Our target is an immunity protein 30 domain-containing protein from Bacillota, possibly a single domain of it. The site is a largely helical surface, where acidic side chains mix with aromatic and other hydrophobic ones, and the binder is a helical miniprotein of 64 residues. Every structure and effect here is a computed prediction, with no binding measurement behind it.

The target sequence is MEEYEYLENLNSEELAKIIDQMLDFEETTKALMILEEKDSQKALELGKDIIKNNKGDDYLQATVWNVFFFDNQKDMIDVIDKRKEEIGKILLDEIIIDLTKNKVAISKDFLEKLRRTYAAIDNKMNMRCKYEEFLEYGENEK

The binder starts as MTEEEMEEALEEGEEYLASGRYSEAAEILIELIDELRNDGGSDPKFRKAVANYHLARAREDLQQ

This is the structural model for those sequences.
């Protein structure tokens, strides 16, 4: 709030540096959202890098996914599809919610990647996605 | 929800978060998130609500 008001006075390069340093969750996410308003392409580039390279924690990655997914669906799906490292529980939950709600067409290979990731999660407590609904949608859209 | 109701919910969630009342922040923010997701996720309020929700959940986990 007031604690992070200084971010509004920073230029795009200064904001990008804070995002790259990733020292604090709240500072990083606020800097990314401000940068998105000032230079949306640079913000998207940094957001994709965070998810592609498994930067930060699972909560940060889930936040970044939701900041960019609605306006950049193909880019964000491609980043997840090409990511080799396992997708965390919190990020996966948001991915499935968003794909289901937006009825996004996905490939068979991508659907299978998400199935394997979901099956690998040991403790599914507190996940909010409607996984069975997602499977019905994904399979029927082919 | 009206625009004013959404702004009030976002402000209330921020106040809970600032007060360390993370479960309460998460509860009010998740309702706002679900509402805004139905209207399209590009609304700035959606992004703020999502960021604050995940921050609340992350801080709650640290308390455990």
């Amino acid at each position: 709030m007031e604690e992070y008001e200084y971010l509004e006075n920073l230029n795009s390069e200064e904001l990008a540096k804070i995002i790259d340093q990733m020292l604090d969750f709240e500072e990083t996410t606020k800097a990314l959202m401000i940068l998105e308003e000032k230079d949306s392409q640079k913000a998207l580039e940094l957001g994709k890098d965070i998810i592609k390279n498994n930067k930060g924690d699972d909560y940060l990655q889930a936040t970044v996914w939701n900041v960019f997914f609605f306006d950049n669906q193909k880019d964000m799906i491609d980043v997840i599809d090409k990511r080799k490292e396992e997708i965390g529980k919190i990020l996966l939950d948001e991915i499935i919610i968003d794909l289901t709600k937006n009825k996004v067409a996905i490939s068979k290979d991508f659907l299978e990647k998400l199935r394997r990731t979901y099956a690998a999660i040991d403790n599914k407590m507190n996940m909010r996605c409607k996984y069975e609904e997602f499977l019905e949608y994904g399979e029927n859209e082919k | 929800m009206t625009e004013e109701e959404m702004e009030e919910a976002l402000e209330e969630g921020e106040e809970y978060l600032a007060s360390g009342r993370y479960s309460e922040a998460a509860e009010i923010l998740i309702e706002l998130i679900d509402e805004l997701r139905n209207d399209g996720g590009s609304d700035p309020k959606f992004r703020k609500a999502v960021a604050n929700y995940h921050l609340a959940r992350a801080r709650e986990d640290l308390q455990q």

The binder's third helix lies across target Glu26, Met33, Tyr59 and Asn66. Its second helix meets target Glu94, Asp98 and Arg128, and the loop between them passes target Phe70. Each candidate carries one or more edits to the binder and is compared with the parent sequence, the leading design at that moment.

We begin in the loop with G41I, which is predicted to destabilize the complex. The glycine only grazes target Phe70, whereas isoleucine rests against it. The added contact does not explain the loss; perhaps a β-branched residue suits this loop's backbone poorly.

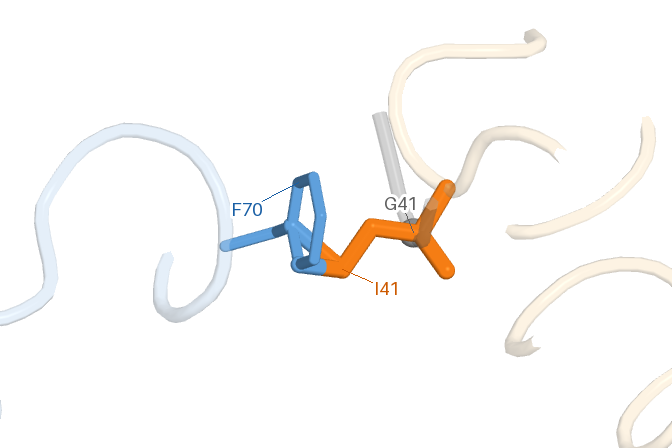
G41I beside target Phe70, with the old side chain in gray, the new one in orange and target residues in blue. These views use one predicted model apiece and draw its polar contacts as dashes; a bond that most other predictions lack is treated as absent in the text.

F46H, in the third helix, is predicted to destabilize the complex. Phenylalanine leans on target Asn66, and the smaller, more polar histidine hardly reaches it, which suggests that ring size matters.

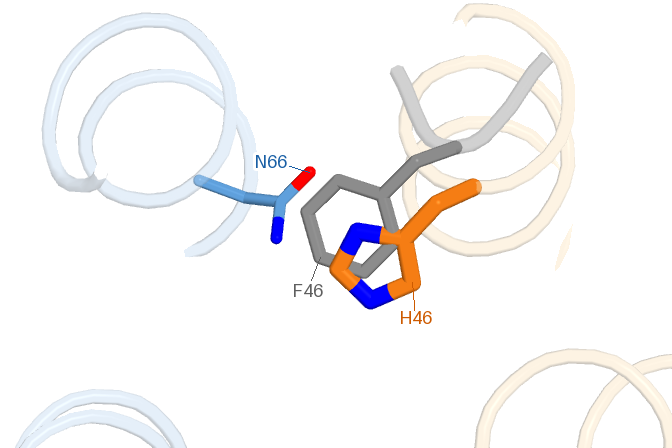
F46H near target Asn66.

At the same position, F46Y is predicted to stabilize the complex. Tyrosine keeps the contact with target Asn66, binder His54 gains a hydrogen bond to that asparagine, and binder Arg47 settles against target Glu36. These gains may outweigh the lost links from binder Asn38 to target Lys101 and from Arg47 to target Asp71. Tyr46 joins the parent sequence.

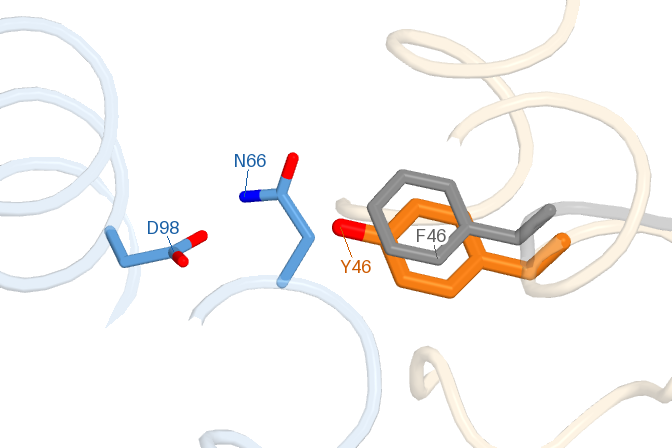
F46Y with target Asn66 and Asp98.

Next come V50Y, R57W and D61L together, and they are predicted to destabilize the complex severely. In the parent sequence, Val50 sits against target Asn66, while binder Arg57 and Asp61 lie against target Tyr59, the aspartate also hydrogen bonding to it. The candidate cannot be placed reliably. Crowding or the loss of that hydrogen bond could be responsible, but we cannot separate the edits.

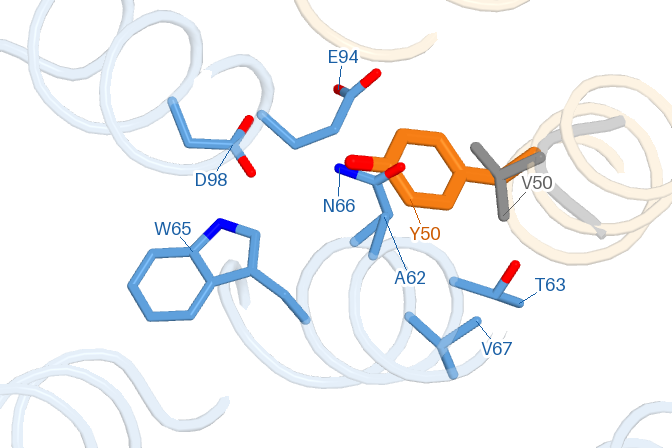
V50Y laid onto the earlier design's pose, among target Ala62, Thr63, Trp65, Asn66 and Val67.

R47Y is predicted to destabilize the complex greatly. Arginine runs along target Met33, Glu36 and Val67 and forms a salt bridge with the glutamate. Tyrosine finds no lasting partner, and the binder adopts another pose. A rigid, neutral ring seems a poor substitute for a flexible chain with a positive tip.

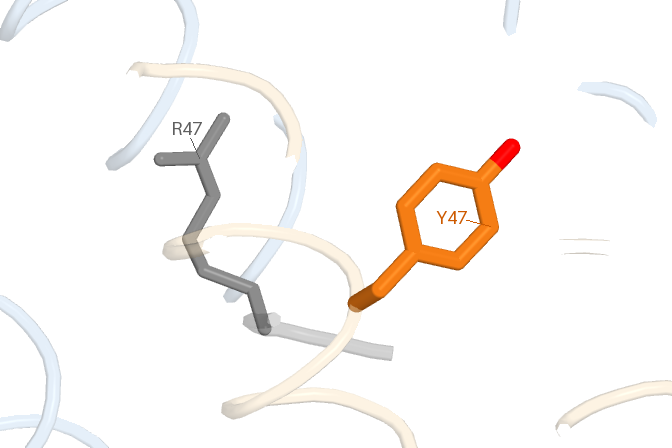
R47Y with the old binder laid onto the new pose, where no target residue is close enough to draw.

In the second helix, R37K is predicted to destabilize the complex sharply, although it keeps the charge. Arginine bridges target Glu94 and Asp98 and lies against target Ile97; lysine merely brushes target Lys101. Binder Asp34 also loses its salt bridge to target Arg128. Arginine's broad guanidinium group probably spans the acids in a way that lysine's amine cannot.

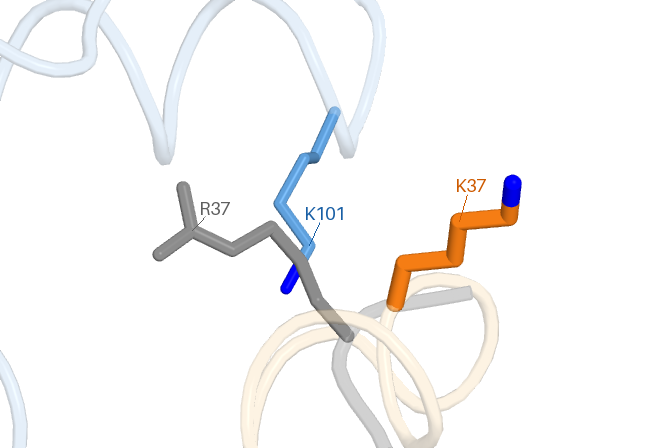
R37K near target Lys101, with the old binder laid onto the new pose.

Combining G41E, N52Q and D61K is predicted to destabilize the complex heavily. Beforehand, binder Gly41 skims target Phe70, binder Asn52 has no regular partner, and binder Asp61 hydrogen bonds to target Tyr59. Afterward, no trustworthy pose emerges. Replacing Asp61 is one possible cause, but any of the edits could contribute.

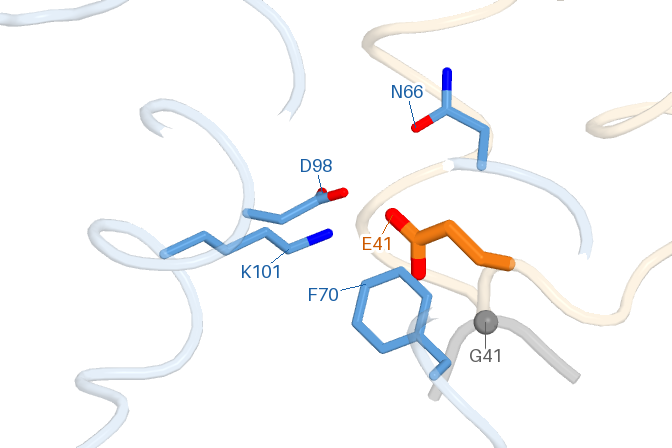
G41E with target Asn66, Phe70, Asp98 and Lys101.

With Y46S, the prediction is a strongly destabilized complex. Serine scarcely reaches target Asn66, and binder His54 trades its hydrogen bond to that residue for one to target Glu94. The ring may help to seat the helix for its neighbors.

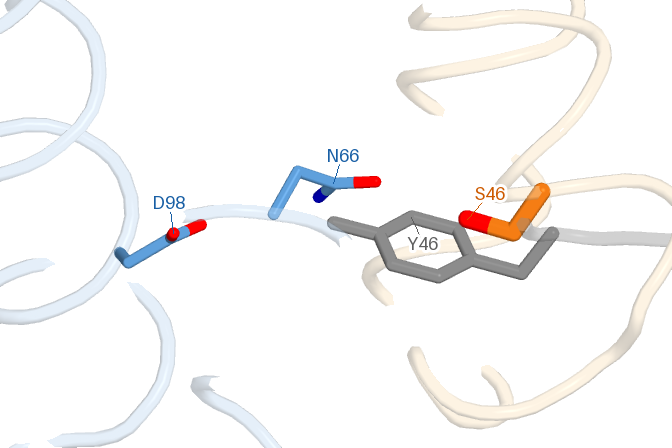
Y46S with target Asn66 and Asp98.

G40R, V50L and L55N are together predicted to destabilize the complex substantially. Arginine loses the glycine's faint contact with target Phe70, while leucine still meets target Asn66 and asparagine still meets target Glu26. Nearby, binder Tyr46 and His54 lose their links to Asn66, and binder Arg47 leaves target Val67. The helix seems to sit less well, though no single edit can be blamed.

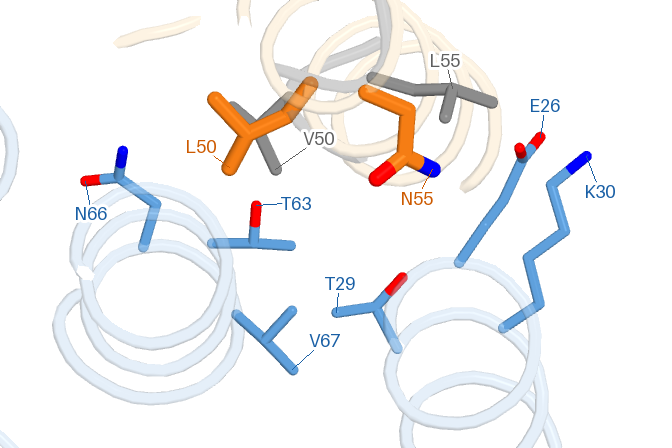
V50L and L55N among target Glu26, Thr29, Lys30, Thr63, Asn66 and Val67.

A51V is predicted to leave the stability of the complex about the same. Valine firms up the alanine's light contacts with target Thr29 and Met33, while binder Arg47 fits less closely against target Glu36. There is apparently room here, but little reward for filling it, so alanine stays.

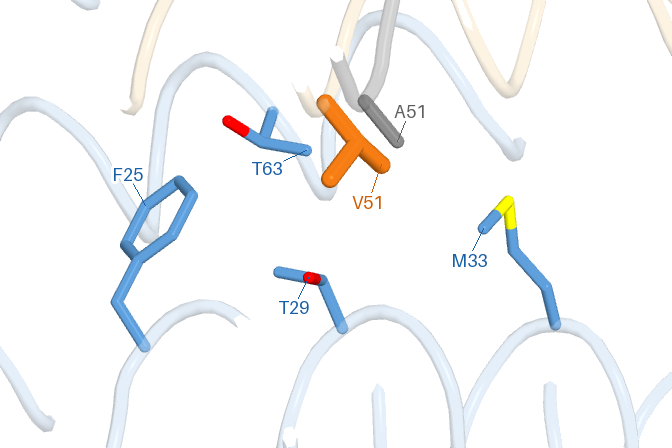
A51V with target Phe25, Thr29, Met33 and Thr63.

Y53E is predicted to destabilize the complex markedly. Tyrosine only skirts target Glu94 and Arg128, and glutamate engages neither consistently. Binder His54 shifts its hydrogen bond from target Asn66 to target Thr63. A negative charge near Glu94 may be unwelcome, or the ring may support the binder's own fold.

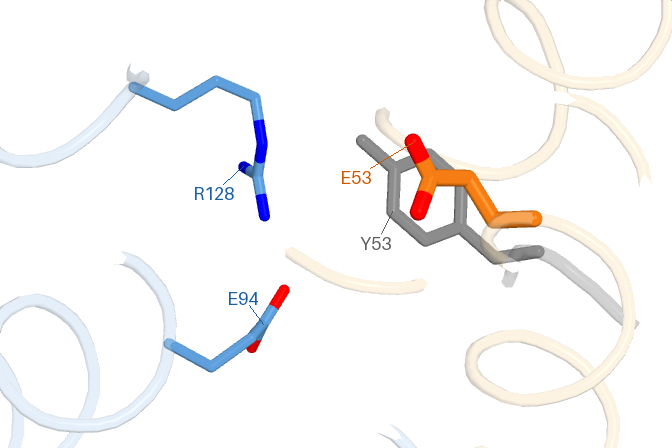
Y53E near target Glu94 and Arg128.

For A58S, the predicted stability of the complex is essentially unchanged. Both small side chains sit against target Tyr59, and the hydroxyl brings no new interaction. The parent sequence keeps its alanine.

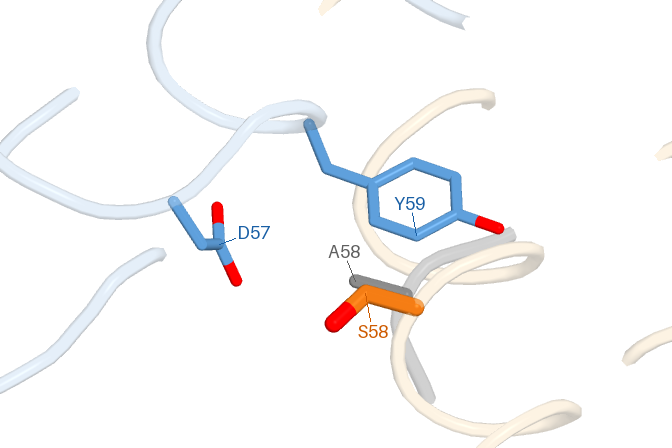
A58S with target Asp57 and Tyr59.

L55V is predicted to destabilize the complex. Valine keeps leucine's contact with target Glu26 and adds target Phe25, while binder Arg47 loosens against target Glu36. These shifts offer no clear explanation, although valine is shorter and generally less favorable in a helix.

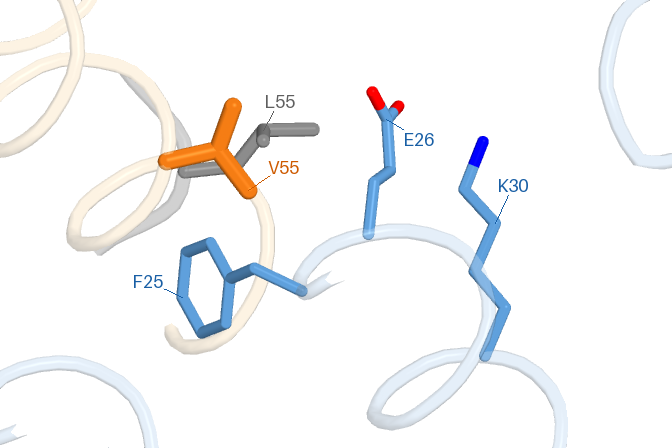
L55V with target Phe25, Glu26 and Lys30.

Y46N is predicted to destabilize the complex by a wide margin. Asparagine makes a hydrogen bond to target Asn66, but the ring's packing is gone, as is the bond from binder His54 to Asn66. As with histidine and serine, a smaller polar group appears unable to replace a large ring.

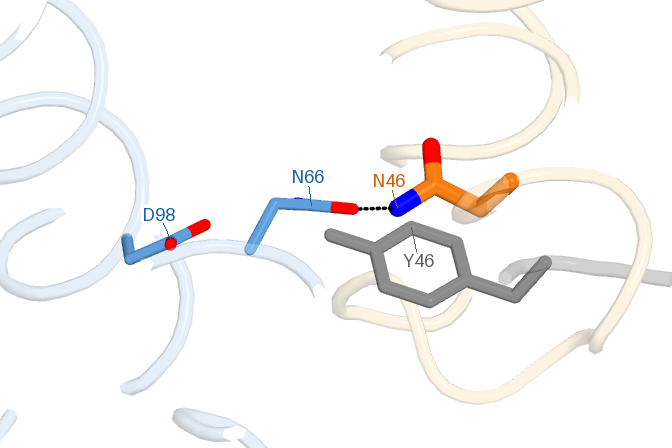
Y46N with target Asn66 and Asp98.

The set Y46R, R47M and V50A is predicted to destabilize the complex considerably. Arginine at 46 has only glancing contact with target Asn66, Val67 and Asp71, and alanine still touches Asn66. Methionine keeps the packing against target Met33, Glu36 and Val67 but cannot form the salt bridge. Losing the ring, the bridge or valine's bulk could each matter.

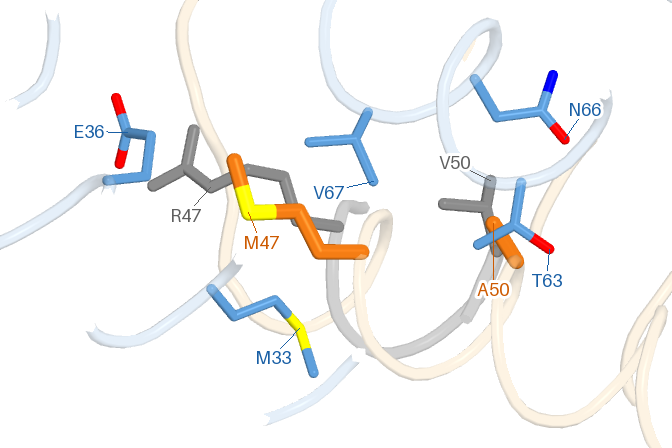
R47M and V50A among target Met33, Glu36, Thr63, Asn66 and Val67.

Back in the second helix, R37Y is predicted to destabilize the complex. Tyrosine lies against target Ile97 and Lys101 and hydrogen bonds to target Asp98 and Asn102. However, arginine's salt bridges disappear, along with the one from binder Asp34 to target Arg128. The new contacts may explain why tyrosine costs less than lysine.

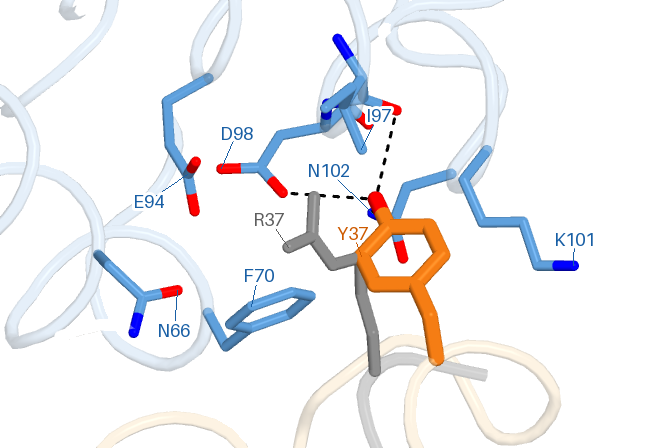
R37Y with target Glu94, Ile97, Asp98, Lys101 and Asn102.

R47K is predicted to stabilize the complex. Lysine retains the salt bridge to target Glu36 and the contact with target Val67, while giving up target Met33. The contacts do not account for the gain, but this position evidently accepts a swap that position 37 does not. Lys47 is carried into the parent sequence.

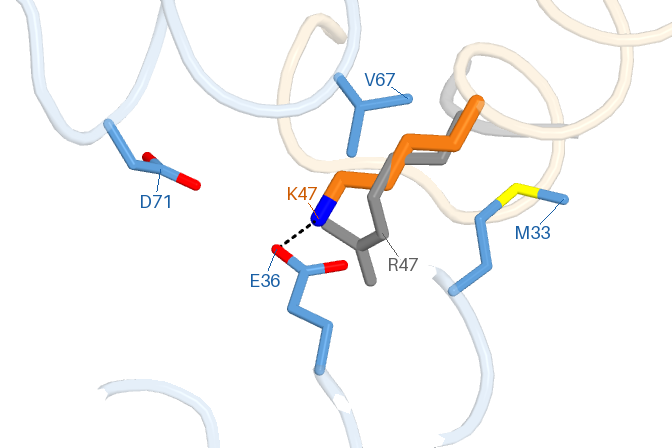
R47K with target Met33, Glu36, Val67 and Asp71.

I30L is predicted to make little difference to the stability of the complex. Either isomer rests against target Arg128, suggesting that the exact branching is unimportant. Isoleucine remains.

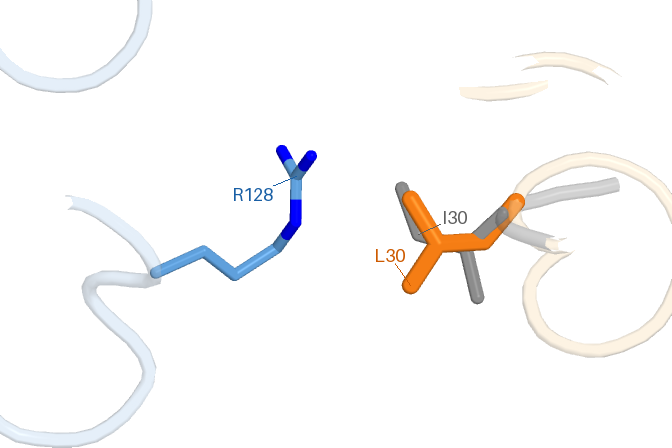
I30L beside target Arg128.

G41Q, S42K and L55I are jointly predicted to stabilize the complex. Glutamine lies against target Phe70, which glycine only grazed. Lysine turns serine's hydrogen bond with target Asp71 into a salt bridge, and isoleucine keeps target Glu26 while exchanging target Phe25 for Lys30. Binder Asn38 regains its hydrogen bond to target Lys101, and binder Lys47 now reaches target Met33 and Glu37. Better charge pairing is a plausible reason, but the credit belongs to the set, and all three edits are kept.

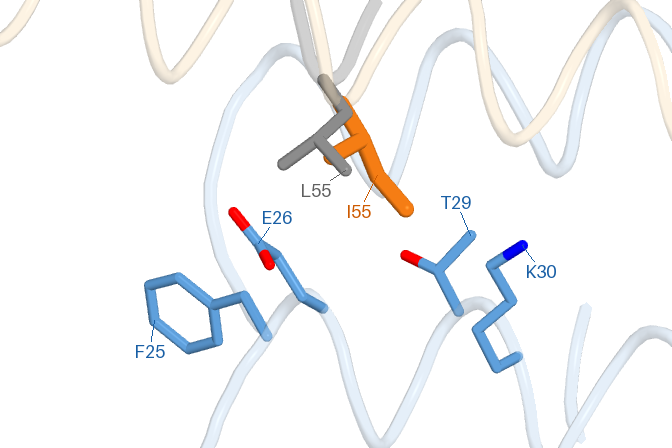
L55I with target Phe25, Glu26, Thr29 and Lys30.

That candidate is the best overall. With G41Q, S42K, F46Y, R47K and L55I, it has a confidently modelled interface and is predicted to form a far more stable complex than the starting design.

Its sequence is MTEEEMEEALEEGEEYLASGRYSEAAEILIELIDELRNDGQKDPKYKKAVANYHIARAREDLQQ

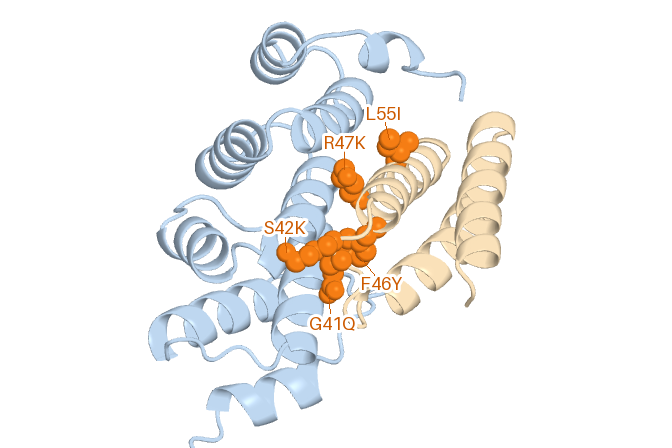
The final complex, with the target in pale blue, the binder in pale orange and side chains that differ from the start as orange spheres.

So what does this target want? The predictions favor positive side chains matched to its acidic patches: arginine at binder position 37 for target Glu94 and Asp98, and lysine at 47 for target Glu36 and Glu37. Lysine at 42, facing target Asp71, fits that pattern, although it was tested only alongside glutamine at 41 and isoleucine at 55. They also favor a large aromatic ring at 46, preferably tyrosine, even though its direct contact with target Asn66 is no longer evident in the final model.

The rest of the modelled interface relies on binder Val50 and His54 around target Thr63 and Asn66, binder Arg57 and Asp61 at target Tyr59, and salt bridges from binder Asp34 to target Arg128 and binder Arg59 to target Glu3 and Glu26. None of these was edited alone. Binder positions 30, 51 and 58 tolerate conservative swaps. The predictions argue against smaller polar residues at 46, lysine or tyrosine at 37, tyrosine at 47, glutamate at 53, isoleucine at 41 and valine at 55, and they show that an added contact need not mean a more stable complex.